The target is a bacterial GxxExxY protein, possibly a single domain of it: MLESVYEEALAWELSEAGLRVERQKAVPILYKENVLATPLKLDLLLNGLVIVECKATSKYNDIFAAQCLTYLRLINLKLGIVVNFGERMVKDGFHRVVNGL

The starting binder is a 118-residue nanobody: QVQLVETGGGLVQAGGSLRLSCATSGFIDNAFTEGWYRQAPGKERELVASIIQGGAIFYADSVKGRFTISRDNAKNTISLEMNSLKPDDTAVYYCNIFWPFRKNGNNWGQGTQVTVSS

This is the structural model for those sequences.
């Protein structure tokens, strides 16, 4: 199943659960007073607080957590979740990423 | 399938406090969200407070600073401490635990009535 189909289904289920879900949220990146041409694009943002990044791969890769952490630091958020839909069960594919400082 | 039982509702005067408790049947370690919802007569059910992936806590604007959600893993309970209650807080309060893409992954209690008199 395509990564985008899982992302949409997850967004729907979370919205039905009463969370505020923003999909494919573009966030401007400022670098040395310049807005970079390619904005940061979040797969899901929950309640303005939690980033969710969706992957559809056979194996979880530590680069996913590193990427998510970079996003958290750029937009000053504390919690991200990398969801890998390629694993046997979705519950096995939730990986927390925490931005401590 | 997770069983949820709410307790602690009742009648209280405005400005008072209540503590709601939700007993769970023990499959809560990896829930995507855990939360409290409420439904007043003639209104849609609304999210009051939520714990996301055990790490991020959300409160509806109408309850920020007055309500506190917490989880006690040892007792398998989710609590809602409600202070400075207002008549507008009158509703049936429901506990919810949610796992996306799981059969029976959206689990609700039967609710507990909270009535705040002026």
């Amino acid at each position: 199943m395509l990564e985008s189909v899982y992302e949409e289904a997850l967004a729907w289920e979370l919205s039905e659960a009463g969370l505020r879900v923003e999909r494919q949220k573009a966030v401007p990146i400022l670098y040395k007073e310049n807005v970079l041409a390619t904005p940061l694009k979040l797969d899901l943002l929950l309640n303005g607080l939690v980033i969710v990044e969706c992957k559809a791969t056979s194996k979880y890769n530590d680069i996913f957590a590193a990427q998510c952490l970079t996003y958290l630091r750029l937009i000053n958020l504390k919690l991200g979740i990398v969801v890998n839909f390629g694993e046997r069960m979705v519950k096995d594919g939730f990986h927390r990423v925490v931005n401590g400082l | 399938q997770v069983q949820l039982v709410e307790t602690g509702g009742g009648l209280v005067q405005a400005g008072g406090s209540l503590r709601l408790s939700c007993a769970t049947s023990g499959f809560i370690d990896n829930a995507f969200t855990e939360g409290w919802y409420r439904q007043a007569p003639g209104k849609e059910r609304e999210l009051v407070a939520s714990i996301i992936q055990g790490g991020a806590i959300f409160y509806a604007d109408s309850v920020k600073g007055r309500f506190t959600i917490s989880r006690d893993n040892a007792k398998n309970t989710i609590s809602l401490e409600m202070n400075s209650l207002k008549p507008d807080d009158t509703a049936v309060y429901y506990c919810n635990i949610f796992w996306p893409f799981r059969k029976n992954g959206n689990n609700w209690g039967q609710g507990t009535q909270v009535t705040v008199s002026s």

The site is a largely hydrophobic surface where target helices (L10, E13, L14, A17, V90, K91) meet strands (L46, V50, L79, I81, F94, R96). Both chains are numbered sequentially, without an antibody numbering scheme. All structures and binding effects described here are computed, not measured. Each round mutates the parent, the best binder so far.

Round 1 combines F32W in CDR1 with S50E in CDR2. F32 sits against target L14, L46, I81 and F94, while S50 grazes target L19. Predicted affinity is far lower, and no reliable complex emerges. Either added bulk or a charge near nonpolar residues could be responsible.

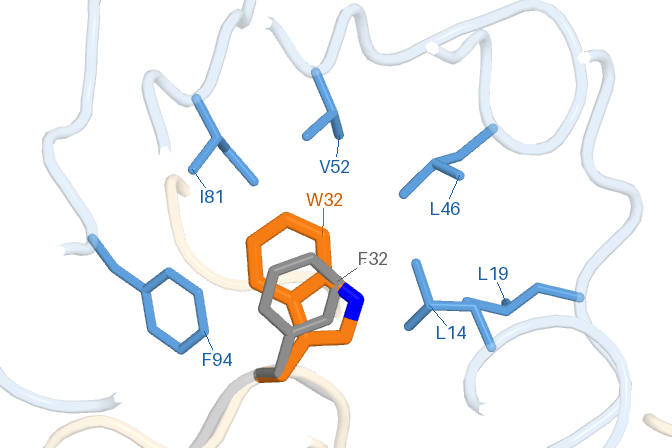
F32W overlaid on the parent's pose near target L14, L46, I81 and F94, with the old side chain gray, the new one orange and target residues blue. The close-ups each come from a single predicted structure, whose polar contacts are dashed; only those that persist from model to model count as bonds in the text.

Round 2 pairs I52Q in CDR2 with F101K in CDR3. I52 touches target V50. F101 lies against target A9, L10, E13, F85 and V90, and its backbone hydrogen-bonds to E13. Computed binding goes down sharply, leaving the pose uncertain. Both mutations put polar groups into hydrophobic contacts, so either may be costly.

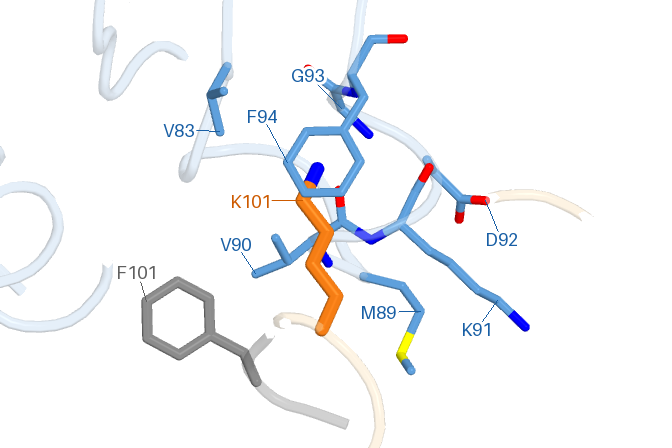
F101K overlaid on the parent's pose near target V90, K91 and F94.

Round 3 tests F32Y alone, adding a hydroxyl to the ring that meets target L14, L46, I81 and F94. The variant badly underperforms in silico and has no dependable pose. This nonpolar pocket probably offers the hydroxyl neither room nor a partner.

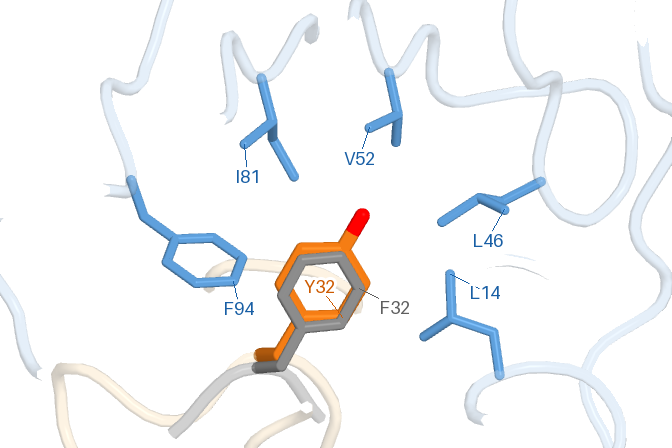
F32Y near target L14, L46, I81 and F94.

Round 4 makes Q53L in CDR2, where glutamine touches target I81 and its backbone hydrogen-bonds to target R96. Predicted affinity is essentially unchanged, and the parent stays. Leucine keeps both interactions and also leans on R96, apparently to little benefit.

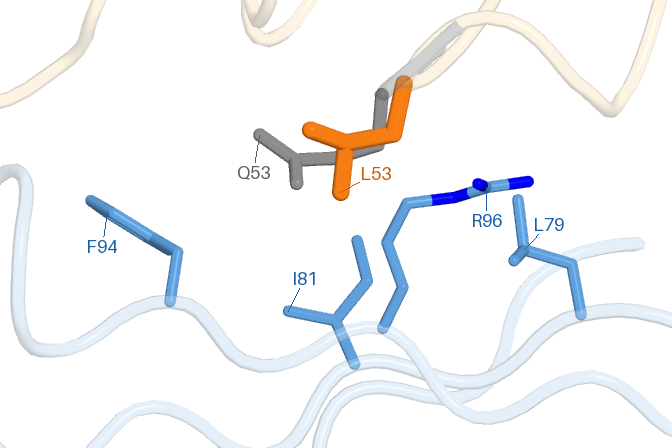
Q53L near target I81, F94 and R96.

Round 5 replaces the same glutamine, beside target I81 and R96, through Q53M. Computed binding goes up, and this variant becomes the parent. Methionine makes the contacts leucine made and also reaches target F94, so its longer, flexible chain may matter more than hydrophobicity alone.

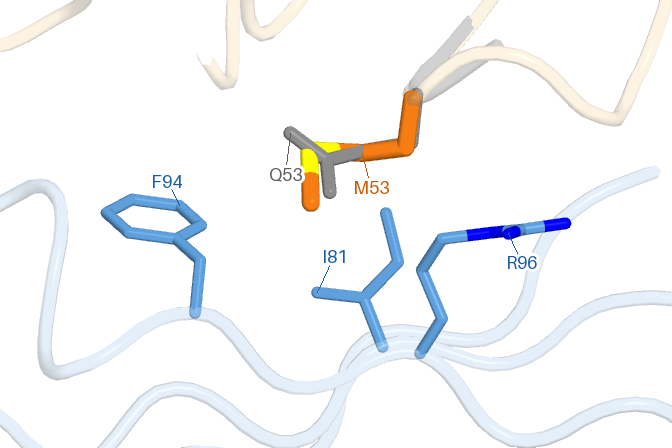
Q53M near target I81, F94 and R96.

Round 6 introduces F101L and R102E in CDR3. F101 covers the patch around target L10 and F85, and R102 only brushes target K91. The pair outperforms the parent in silico and is carried forward. L101 preserves the ring's contacts, while E102 rests against K91 and hydrogen-bonds to the target backbone at V90 and K91. An acid plausibly suits these amides and the nearby lysine, although this round cannot separate the two mutations.

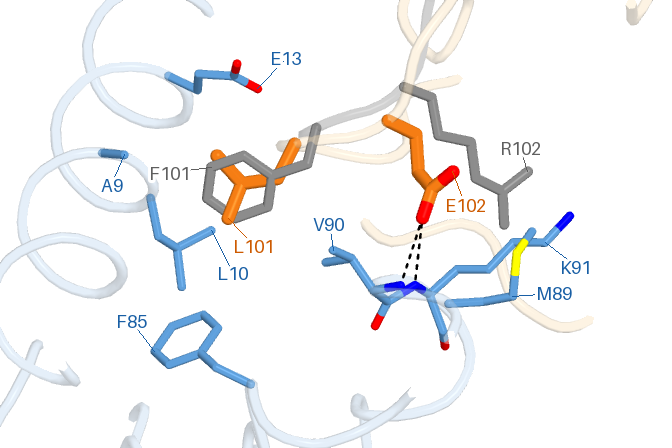
F101L and R102E near target L10, E13, F85, V90 and K91.

Round 7 makes G55Q at a CDR2 glycine that lies just within reach of target L79 and R96. Computed binding holds level, and the mutation is not kept. Glutamine meets target L79 and V98, but binder E102 loses its hold on target V90 and K91, perhaps offsetting the gain.

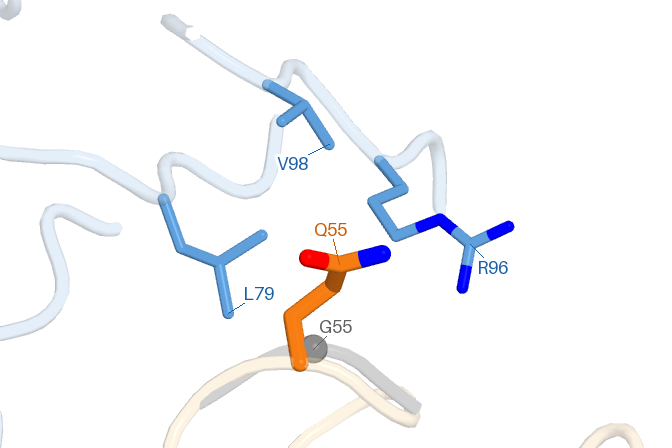
G55Q near target L79, R96 and V98.

Round 8 enlarges the leucine that touches target A9, L10, E13, F85 and V90 through L101W. Predicted affinity is lower. Tryptophan reaches the same residues, but its backbone bond to E13 is missing, as is the bond from binder E102 to V90. The bulky ring may displace the loop.

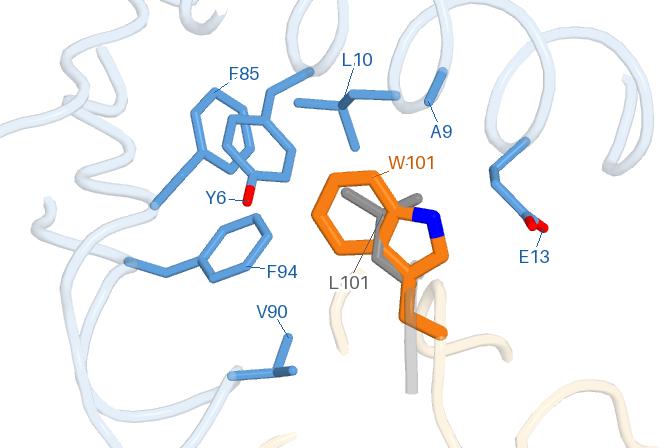
L101W near target A9, L10, E13, F85 and V90.

Round 9 makes F98L in CDR3, where the ring now rests on target E13 and A17. Predicted affinity is higher, giving a new parent. Leucine itself makes only glancing contact, but binder P100 gains target E13 and binder E102 gains target M89. Removing the ring may let the loop settle more favorably.

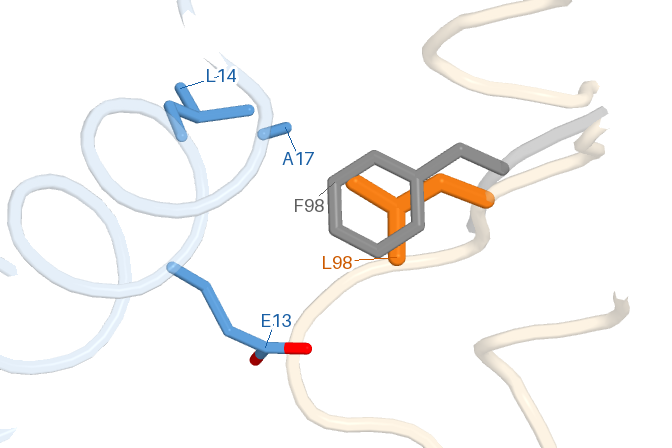
F98L near target E13, L14 and A17.

Round 10 combines L101Y and E102F. L101 occupies the patch around target L10 and F85, and E102 bonds to the target backbone at V90 and K91. Computed binding goes down steeply, with no trustworthy pose. Phenylalanine cannot form the glutamate's hydrogen bonds, and tyrosine may crowd the patch.

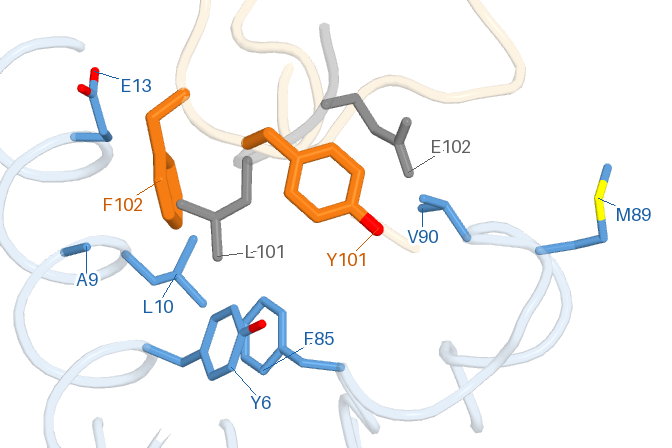
L101Y and E102F near target L10, F85, M89 and V90.

Round 11 revisits F32Y in the current parent, where F32 still contacts target L14, L46, I81 and F94. Predicted affinity is again much lower. Tyrosine loses L46, and binder N30 loses its hydrogen bonds to the target backbone at K91 and F94. A poorly accommodated hydroxyl may shift CDR1.

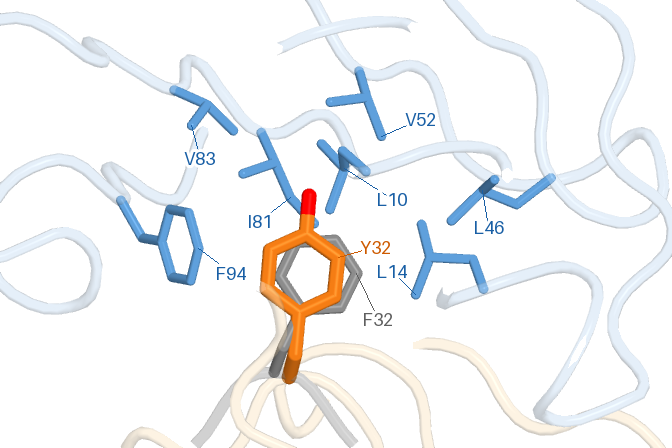
F32Y near target L14, L46, I81 and F94.

Round 12 puts a small polar residue in place of that same pocket-bound ring with F32N. It underperforms by a wide margin in silico. Asparagine makes no lasting target contact, and the N30 bonds vanish again. The pocket appears to need filling with a nonpolar side chain.

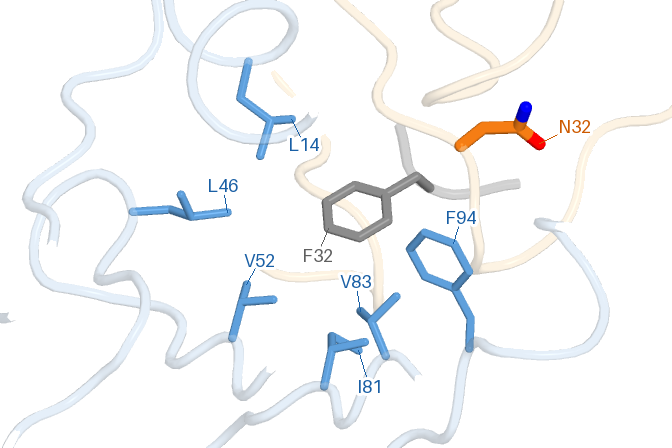
F32N near target L14, L46, I81 and F94.

Round 13 makes L98N at a residue that only skims target E13, L14 and A17. Predicted affinity is about the same, and leucine is retained. Asparagine has no persistent contact, which supports the idea that round 9 gained from shedding bulk.

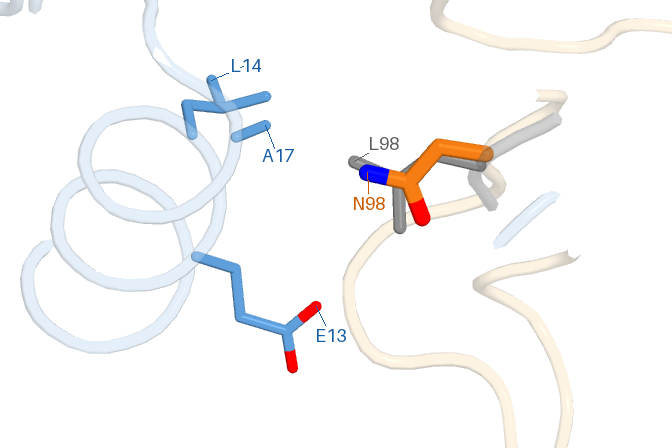
L98N near target E13, L14 and A17.

Round 14 pairs F58Y in CDR2 with L101F. F58 lies on target N47, L49 and V50, and L101 on target A9, L10, F85 and V90. Computed binding goes down markedly. Y58 loses V50, whereas F101 keeps the leucine's contacts. The binder's N30 bonds disappear despite added packing elsewhere, suggesting a shifted fit.

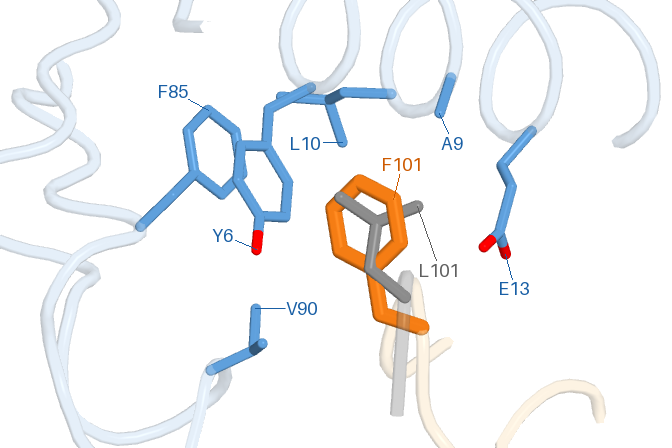
L101F near target A9, L10, F85 and V90.

Round 15 applies L101F alone, at the same patch around target L10 and F85. The variant underperforms in silico, though less severely, implying that F58Y added to the previous loss. Local contacts persist, but the N30 bonds and the contact between binder W99 and target K91 are lost. Like tryptophan, phenylalanine may be too large for the best overall fit.

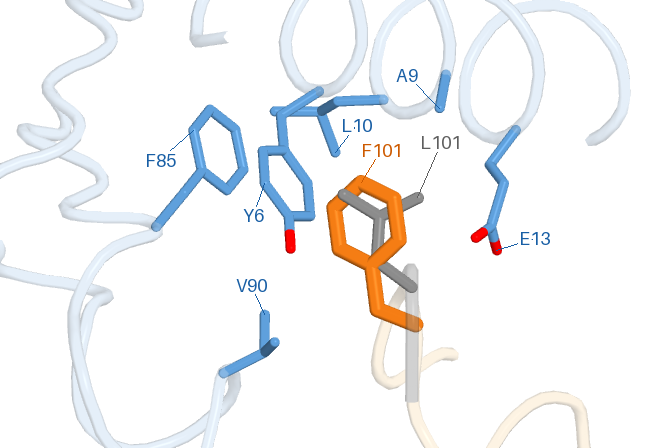
L101F near target L10, E13, F85 and V90.

Round 16 combines A56V and F58L in CDR2. A56 scarcely reaches target V50 and L79, while F58 spans target N47, L49 and V50. Predicted affinity is higher, and both mutations enter the parent. V56 sits firmly against V50 and L79, and L58 keeps only N47. Valine may fill a hydrophobic gap, but neither mutation is tested alone.

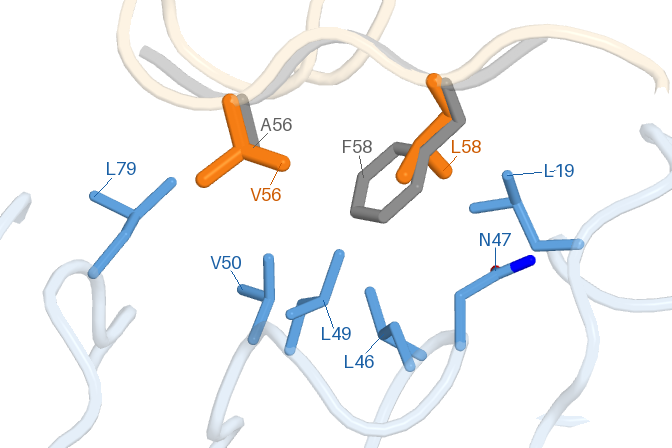
A56V and F58L near target N47, L49, V50 and L79.

Round 17 restores two starting residues with L101F and E102R. L101 contacts the patch around target L10 and F85, and E102 bonds to the target backbone at V90 and K91. Computed binding goes down substantially. F101 keeps the local contacts, but R102 only touches K91, and the N30 bonds are lost. The drop exceeds that for L101F alone in the previous parent, suggesting that the glutamate contributes in its own right.

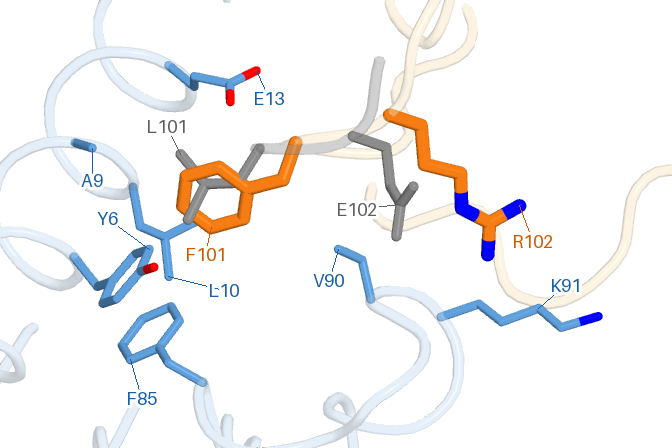
L101F and E102R near target L10, F85, V90 and K91.

The best design is the round 16 variant, carrying Q53M, A56V, F58L, F98L, F101L and R102E. It far outperforms the starting nanobody in silico and has a confidently modelled interface: QVQLVETGGGLVQAGGSLRLSCATSGFIDNAFTEGWYRQAPGKERELVASIIMGGVILYADSVKGRFTISRDNAKNTISLEMNSLKPDDTAVYYCNILWPLEKNGNNWGQGTQVTVSS

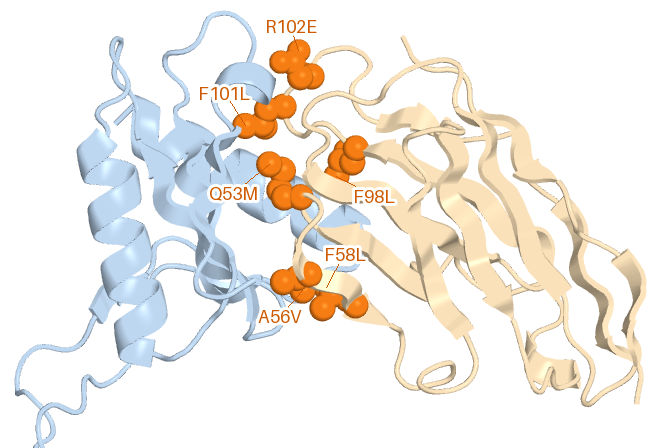
The final complex, with the target pale blue, the binder pale orange and side chains that differ from the start shown as orange spheres.

For this target, the predictions favor phenylalanine at binder position 32, filling the pocket of target L14, L46, I81 and F94. In CDR2, they favor methionine at 53, reaching target F94, and the combination of valine at 56 and leucine at 58 along target L79, V50 and N47. In CDR3, they favor a residue smaller than phenylalanine at 98, leucine at 101 against target L10 and F85, and probably glutamate at 102 beside target V90 and K91. Hydrogen bonds from binder N30, Y37, M53, G54, L101 and E102 surround this hydrophobic core, and those from N30 are missing in several variants with lower predicted affinity. The predictions disfavor tyrosine or asparagine at 32, aromatic rings at 101 and, less certainly, tyrosine at 58 or loss of the acid at 102.